Substitutions in an antibody Fv against an archaeal MoaD/ThiS family protein

The target was a MoaD/ThiS family protein from Archaea: MLIMKIKLLYDRGEKIIEVDKDVKVRDILERAGINTETVIVKKDGNIVTEEEELKTGDIIEAVRIISGG

The starting Fv, numbered sequentially along its heavy (H:) and light (L:) chains, was: VH: EVQLVESGGDLVKPGGSLKLSCAASGFRLRLYFTSWVRQTPDKRLEWVATISTYKANMYYPDTVKGRFTISRDNAKNTLYLQMSSLKSEDTAMYYCTRRNDEFTDEGPGIDYWGQGTSVTVSS VL: NIMMTQSPSSLAVSAGEKVTMNCKSSQSLFSDNFGKNFLAWYQQKPGQSPKLLIYWASTRASGVPDRFTGSGSGTDFTLTISSVQTEDLAVYYCHQYLDPTGFTFGGGTKLEIK

Predicted structure:
Amino acid sequence: MLIMKIKLLYDRGEKIIEVDKDVKVRDILERAGINTETVIVKKDGNIVTEEEELKTGDIIEAVRIISGG
Amino acid sequence: EVQLVESGGDLVKPGGSLKLSCAASGFRLRLYFTSWVRQTPDKRLEWVATISTYKANMYYPDTVKGRFTISRDNAKNTLYLQMSSLKSEDTAMYYCTRRNDEFTDEGPGIDYWGQGTSVTVSS
Amino acid sequence: NIMMTQSPSSLAVSAGEKVTMNCKSSQSLFSDNFGKNFLAWYQQKPGQSPKLLIYWASTRASGVPDRFTGSGSGTDFTLTISSVQTEDLAVYYCHQYLDPTGFTFGGGTKLEIK
């Protein structure tokens, strides 16, 4: 089984994350220290859930949820 | 503060066995690729074993495959290297290392090394 | 297996002089997908563990003085110290980190200060 390299876009930064194959978006957020409840996640421009599966080269964007309170 | 503290190095005879430990603090082992890297007496650095993140997959170069086993205990946050069928060429300082990607300001590569534990295989 | 070759194996200079050391890999370390060279440099002072100095071939790690410059791409890489200080006495290693399951180091360049 192989590793994956994923691009994560968060807070106007782009970072490479290395993880096992067959991990999900929520695992990427945990590795990054991002609370899943504070962001909306896009994979290649499409909104996805934290259960979305990933492959090497995927671009994940975590967008902060702006709340009026 | 990230710390890696190795222990268990000793003098052993060829054919013997030894288990090394690495106590990690300041980060959770299951979130990072972690490896054992050894430095031989001629100062060369050699990768010995890697354990992956969540799934704990284990990888070895051919030089130690079948003789060494990397493992970890997430509850104790401790990395291990079980060595068997030891040879004189296994004599080295063994370092516990953390591989970073880009999530801290230390940058990718091996951002933390322990102080090492010395293994000598001699008759 | 990616072989890493460093040169020279050792050199000695006076404080304030410029030094250059080289690292060659048997395969390209440049990733088209990420636009980066997976090459790092480490400094190991006597009696100490290695310390990360340069990553992505040319980016200084936190706290590394400006006199250390990494350059190169693909298979040929260079570490330059523009004005050597006495505390720079160390062995310098290059390291390819394309994959956590097959990374290799160069044989090292020992820097001595006259």

All structures and outcomes here were computed predictions, and none was measured in the laboratory.

1. The first candidate put tyrosine in place of H:Phe33, in CDR-H1, whose ring lay against the target's Ile3, Glu18 and Val19. It ranked lower than the starting design. No reliable binding pose emerged, so one could only infer that this partly hydrophobic patch had little tolerance for an added hydroxyl.

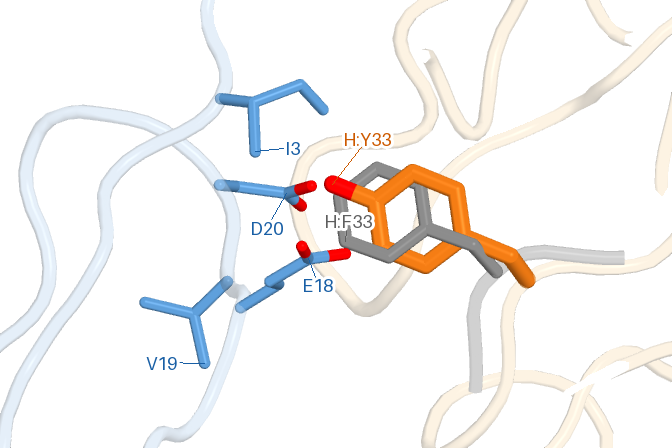
Tyrosine (orange) in place of H:Phe33 (gray), with target Ile3, Glu18, Val19 and Asp20 (blue). Dashes in these pictures mark polar contacts in a single prediction; only those that persist from model to model count as bonds in the text.

2. Next came asparagine in place of H:Arg99, a CDR-H3 residue that formed a salt bridge with target Glu18 while sitting near the like charge of target Lys5. This candidate came out behind the starting design, and its position on the target was uncertain. Short, neutral asparagine could not supply the salt bridge, which probably mattered more than any relief from repulsion.

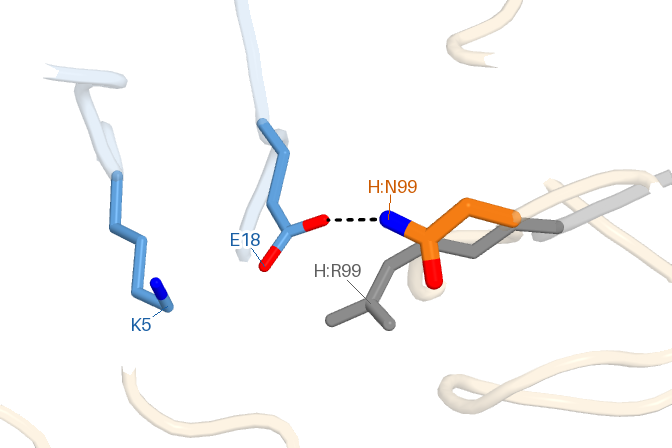
Asparagine in place of H:Arg99, with target Lys5 and Glu18.

3. In CDR-H2, arginine was tried in place of H:Ser52, which hydrogen-bonded to target Asp20. The candidate was predicted to bind more weakly than the starting design, and it yielded no dependable pose. Although arginine can pair with aspartate, it may have been too long for a spot that serine already spanned.

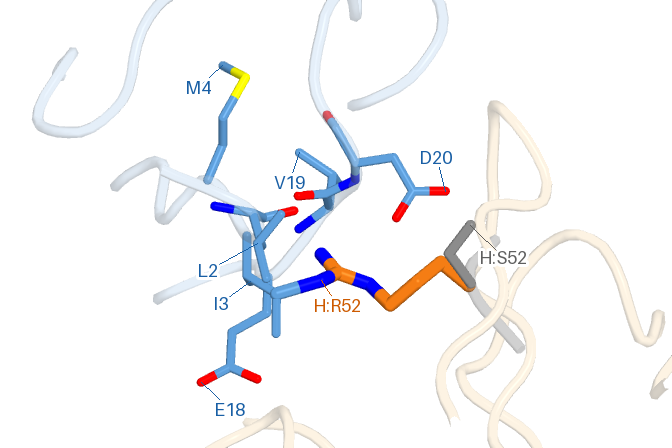
Arginine in place of H:Ser52, with target residues including Ile3, Glu18, Val19 and Asp20.

4. The same loop received valine in place of H:Tyr59, which only grazed target Leu2. The ranking hardly moved, and the starting design remained the running best. Valine also grazed Leu2, while H:Asn57 settled against that leucine and H:Phe103 lost its packing with target Ile17. The position appeared to contribute little in this pose.

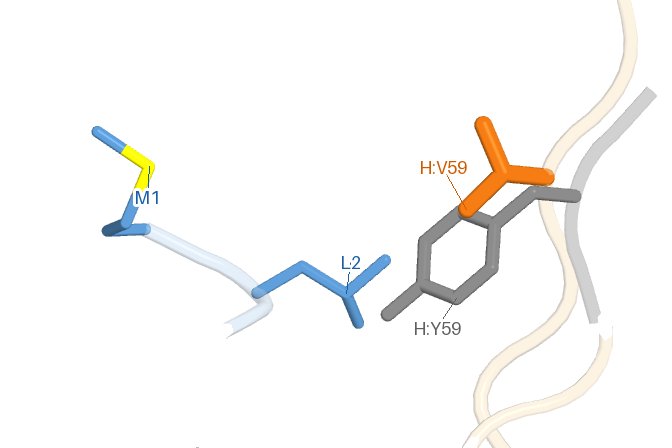
Valine in place of H:Tyr59, with target Met1 and Leu2.

5. This candidate carried arginine in place of H:Phe33, the ring resting on target Ile3, Glu18 and Val19. It fell behind in the prediction and could not be placed on the target with confidence. As with tyrosine, the likely difficulty was a longer, more polar side chain where a plain hydrophobic ring had fitted, even with a glutamate nearby.

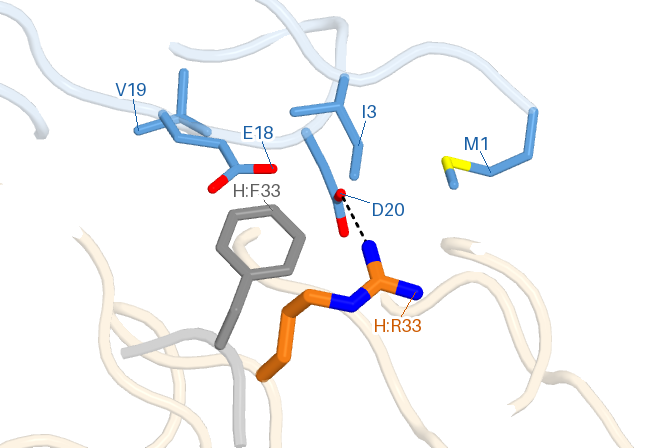
Arginine in place of H:Phe33, with target Met1, Ile3, Glu18, Val19 and Asp20.

6. In CDR-L1, leucine went in place of L:Phe30, which had no persistent contact with the target. The candidate ranked about level with the running best and was not kept. Leucine found no steady partner either, as might be expected outside the interface. Elsewhere, H:Tyr54 lost its hydrogen bond to target Glu30 at no evident cost.

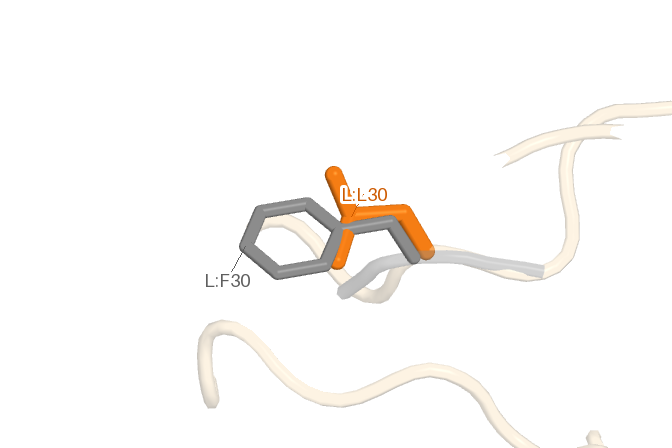
Leucine in place of L:Phe30, with no target residue near enough to draw.

7. Further along that loop, aspartate was put in place of L:Asn33, which brushed target Lys7. This candidate ranked higher and became the running best. The aspartate still only brushed Lys7, so direct contacts did not explain the gain. Longer-range attraction between the new negative charge and the target's Lys5 and Lys7 was one possibility.

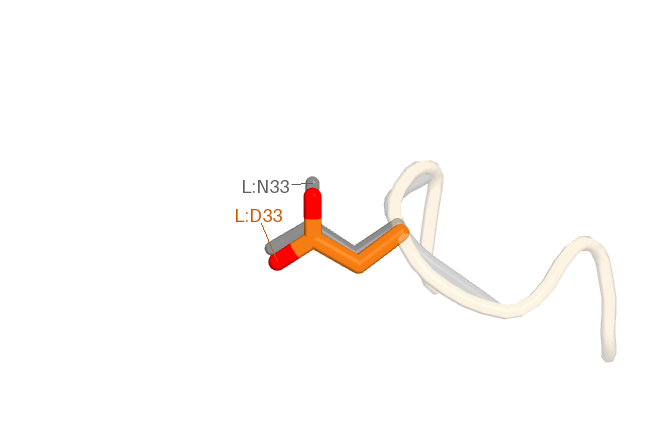
Aspartate in place of L:Asn33, with no target residue within drawing distance.

8. With L:Asp33 carried forward, phenylalanine was tried in place of H:Tyr54 in CDR-H2. The tyrosine lay against target Asp27 and Glu30, hydrogen-bonding to the backbone of the first and the side chain of the second, while its own backbone bonded to target Asp20. The candidate came out ahead in the prediction, and the substitution was kept. Phenylalanine retained the Asp20 bond and packed against target Val23 and Asp27. H:Leu31 and H:Asp101 gained packing with target Arg31 and Glu18, respectively, while L:Leu98 lost its backbone bond to target Lys5. Removing the hydroxyl plausibly freed the ring to settle on the nonpolar valine.

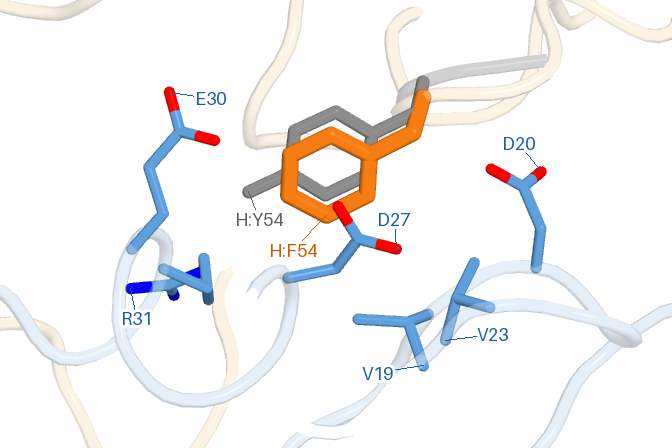
Phenylalanine in place of H:Tyr54, with target residues including Asp20, Val23, Asp27 and Glu30.

9. Next door, arginine went in place of H:Thr53, which held target Asp20 through backbone and side-chain hydrogen bonds. The candidate was predicted to bind far more tightly and became the running best, now carrying L:Asp33, H:Phe54 and H:Arg53. The arginine lay along target Ile17 and hydrogen-bonded to the backbone of target Glu18, despite approaching the positive charge of target Arg31. H:Arg30 gained a salt bridge to target Asp27 and packing with Glu30, and H:Tyr32 gained a hydrogen bond to target Arg31. Backbone bonds were lost from H:Leu31 to target Arg31, and from H:Phe54 and H:Lys55 to target Asp20. The gain probably reflected both arginine's reach and a broader resettling of the loops.

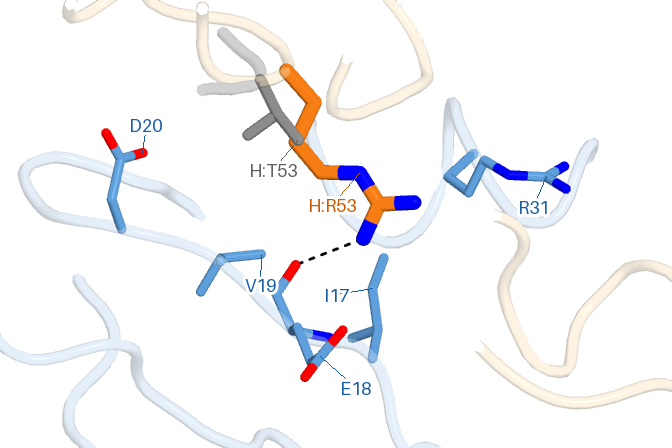
Arginine in place of H:Thr53, with target Ile17, Glu18, Val19, Asp20 and Arg31.

10. Back in CDR-H3, tyrosine was tried in place of H:Arg99, still salt-bridged to target Glu18. It ranked far lower than the running best. Tyrosine packed against Glu18 and hydrogen-bonded to it, but a neutral contact apparently could not replace the charge pair. Although H:Leu31 regained its backbone bond to target Arg31, H:Tyr32 lost its bond to that residue, and H:Glu102 lost packing with target Lys15 and a bond to the backbone of Ile16.

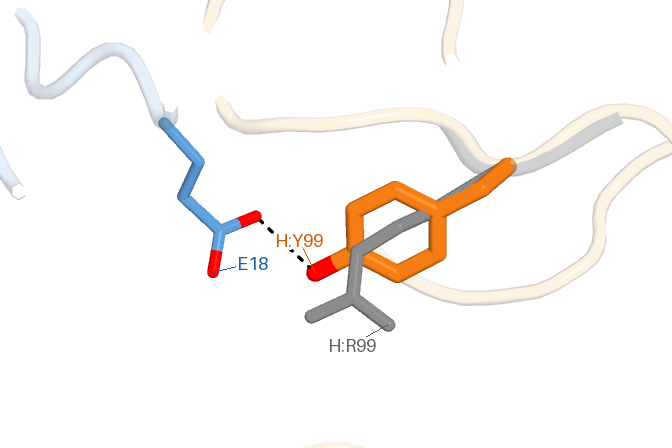
Tyrosine in place of H:Arg99, with target Glu18.

11. The next candidate had aspartate in place of H:Tyr32, a CDR-H1 residue that both leaned on target Arg31 and hydrogen-bonded to it. Predicted binding was much weaker. Aspartate did form a salt bridge with Arg31, and the backbone bond from H:Leu31 returned, but the ring's packing was gone, as was that of H:Arg30 with target Glu30. An aromatic face against the arginine seemed to be worth more here than an opposite charge.

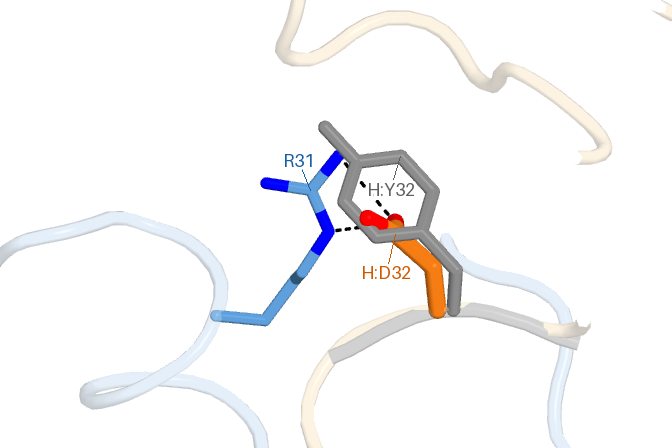
Aspartate in place of H:Tyr32, with target Arg31.

12. Tryptophan was then put in place of H:Phe54, which rested on target Val23 and Asp27. The candidate came out far behind. The larger ring kept both contacts, reached target Val19 and hydrogen-bonded to Glu30, while H:Phe33 and H:Asn57 gained packing too. However, H:Arg30 lost its salt bridge to target Asp27 and its packing with Glu30, and H:Lys55 no longer lay against target Asp22. The ring's extra contacts likely came at the expense of more valuable ones nearby.

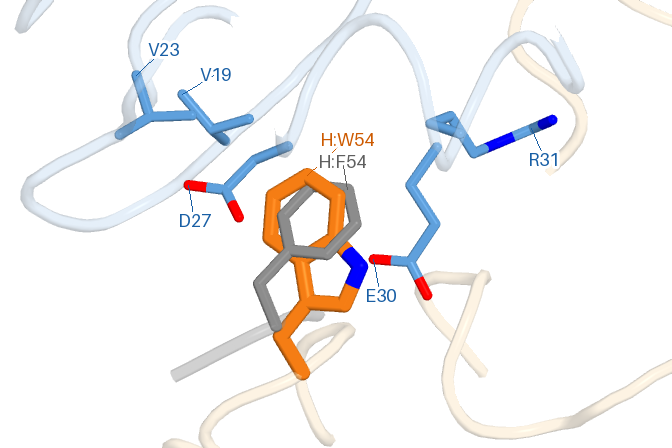
Tryptophan in place of H:Phe54, with target Val19, Val23, Asp27, Glu30 and Arg31.

13. Another candidate placed isoleucine in place of H:Arg99, the charged partner of target Glu18. It ranked far lower, with no trustworthy pose from which to read contacts. Isoleucine offered the carboxylate neither a charge nor a hydrogen bond. Together with asparagine and tyrosine, it suggested that this position needed a positive charge on a long side chain.

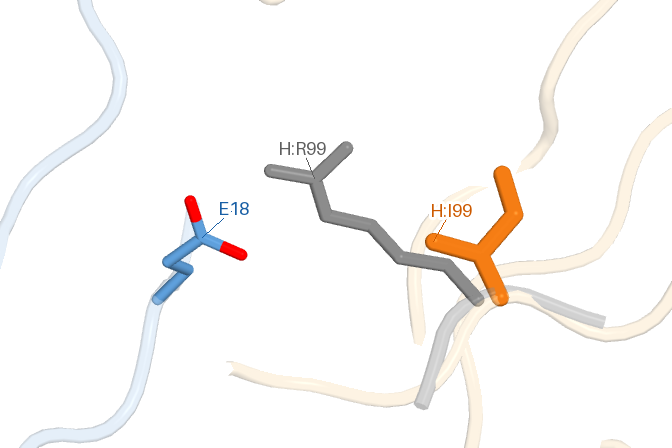
Isoleucine in place of H:Arg99, laid onto the earlier design's pose, with target Glu18.

14. In CDR-L3, arginine went in place of L:Thr101, which made only glancing contact with target Met1 and Ile3. The prediction was essentially unchanged, and threonine stayed. Arginine bonded to the backbone of Met1, packed against Ile3 and formed a salt bridge with target Asp20. Some heavy-chain packing was also gained, but H:Phe33 lost its hold on target Ile3 and H:Glu102 its bond to the backbone of target Ile16. The gains and losses may simply have cancelled.

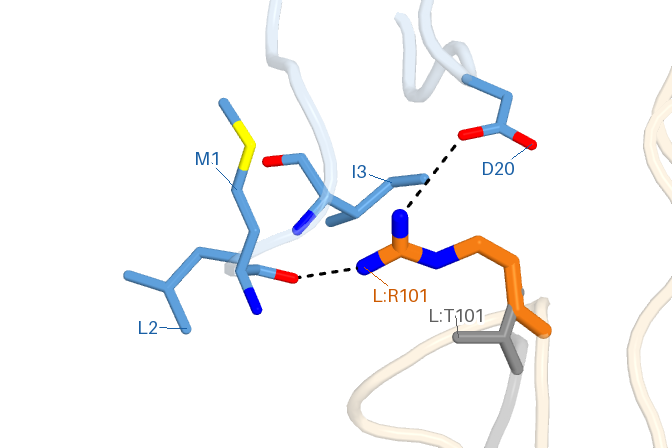
Arginine in place of L:Thr101, with target Met1, Leu2, Ile3 and Asp20.

15. Tyrosine in place of H:Phe54 restored the starting residue, now beside H:Arg53, where phenylalanine had been touching target Val23 and Asp27. This candidate was predicted to bind far more weakly. Tyrosine lay on Asp27 and bonded to its backbone, but did not keep the Val23 packing. H:Arg30 again lost its Asp27 salt bridge and its packing with target Glu30, and H:Leu31 lost packing with target Arg31. Target Lys5 regained its bond to L:Leu98 but also lay near H:Arg99. As with tryptophan, a larger ring with a hydrogen-bond donor seemed to disturb H:Arg30.

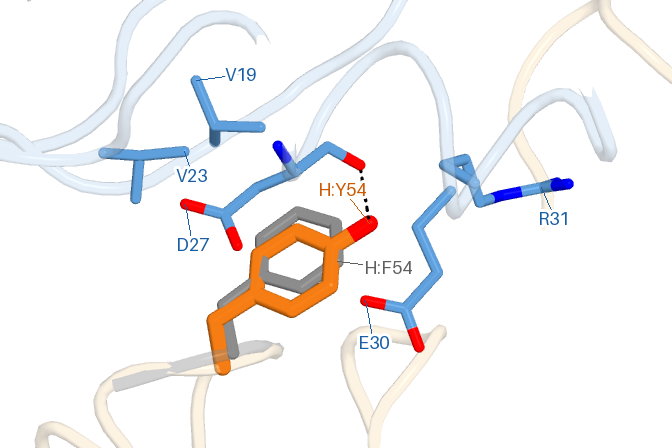
Tyrosine in place of H:Phe54, with target Val19, Val23, Asp27, Glu30 and Arg31.

16. Glutamate was tried in place of H:Asn57, a CDR-H2 residue that by then packed against target Asp20 and hydrogen-bonded to it. The candidate ranked lower. Glutamate kept the packing but set one negative charge beside another, and the hydrogen bonds to Asp20 from both this position and H:Tyr59 disappeared. H:Arg30 also lost packing with target Glu30. Repulsion was the likely cause, and a new salt bridge from L:Asp33 to target Lys5 did not compensate.

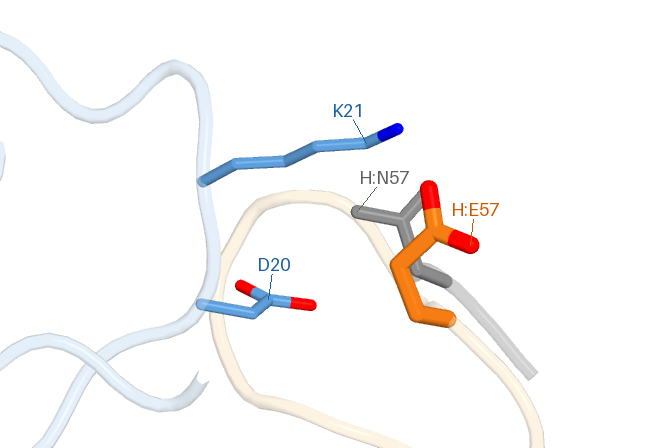
Glutamate in place of H:Asn57, with target Asp20 and Lys21.

17. In CDR-H1, histidine went in place of H:Arg30, which formed salt bridges with Asp27 and Glu30 on the target's helix and lay against Glu30. The candidate came out far behind in the prediction. Histidine still packed against Glu30 and hydrogen-bonded to it, but both salt bridges vanished, along with the one from H:Arg28 to Glu30. Being shorter and mostly uncharged, it probably could not span the acidic pair.

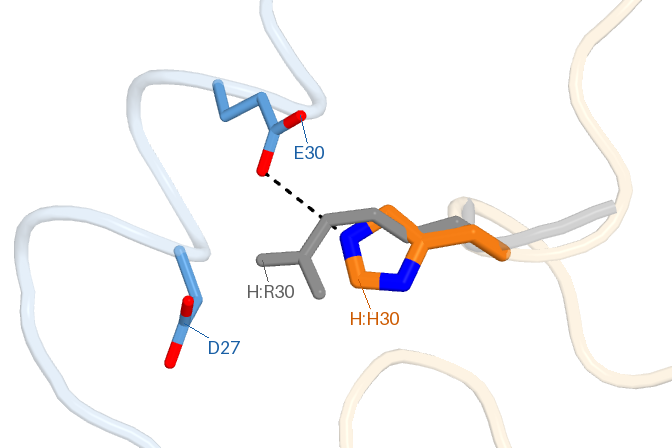
Histidine in place of H:Arg30, with target Asp27 and Glu30.

The best design overall was candidate 9, with aspartate in place of L:Asn33, phenylalanine in place of H:Tyr54 and arginine in place of H:Thr53. It ranked far higher than the starting design, and its interface was predicted with confidence.

Its sequence was: VH: EVQLVESGGDLVKPGGSLKLSCAASGFRLRLYFTSWVRQTPDKRLEWVATISRFKANMYYPDTVKGRFTISRDNAKNTLYLQMSSLKSEDTAMYYCTRRNDEFTDEGPGIDYWGQGTSVTVSS VL: NIMMTQSPSSLAVSAGEKVTMNCKSSQSLFSDDFGKNFLAWYQQKPGQSPKLLIYWASTRASGVPDRFTGSGSGTDFTLTISSVQTEDLAVYYCHQYLDPTGFTFGGGTKLEIK

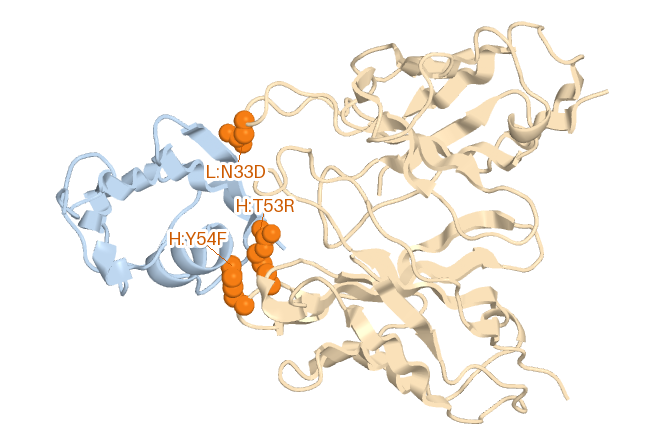
The whole final complex, with the target pale blue, the binder pale orange and the substituted side chains as orange spheres.

Against the target's helix, the predictions favored long, positive side chains facing the acids, with H:Arg30 bridging Asp27 and Glu30 and H:Arg28 also pairing with Glu30. Target Arg31 was better served by the ring of H:Tyr32 than by an aspartate at that position. Along the target's strand, they favored H:Arg53 reaching Ile17 and the Glu18 backbone, and H:Arg99 pairing with the Glu18 side chain. Plain phenylalanine rings were preferred at H:33, over target Ile3 and Val19, and at H:54, against target Val23. Neutral hydrogen-bond donors, H:Ser52, H:Asn57 and H:Tyr59, surrounded target Asp20, and aspartate was favored at L:33, which ended up against target Lys5. H:Asp101, H:Glu102, H:Phe103 and L:Phe34 also carried the modelled interface, although they were never varied.

The predictions argued against neutral replacements for H:Arg30 or H:Arg99, larger or more polar residues at H:33 and H:54, arginine at H:52, and an acid beside target Asp20. They also gave little reason to add contacts for their own sake, since a new salt bridge or hydrogen bond often brought no gain when neighboring residues lost their hold.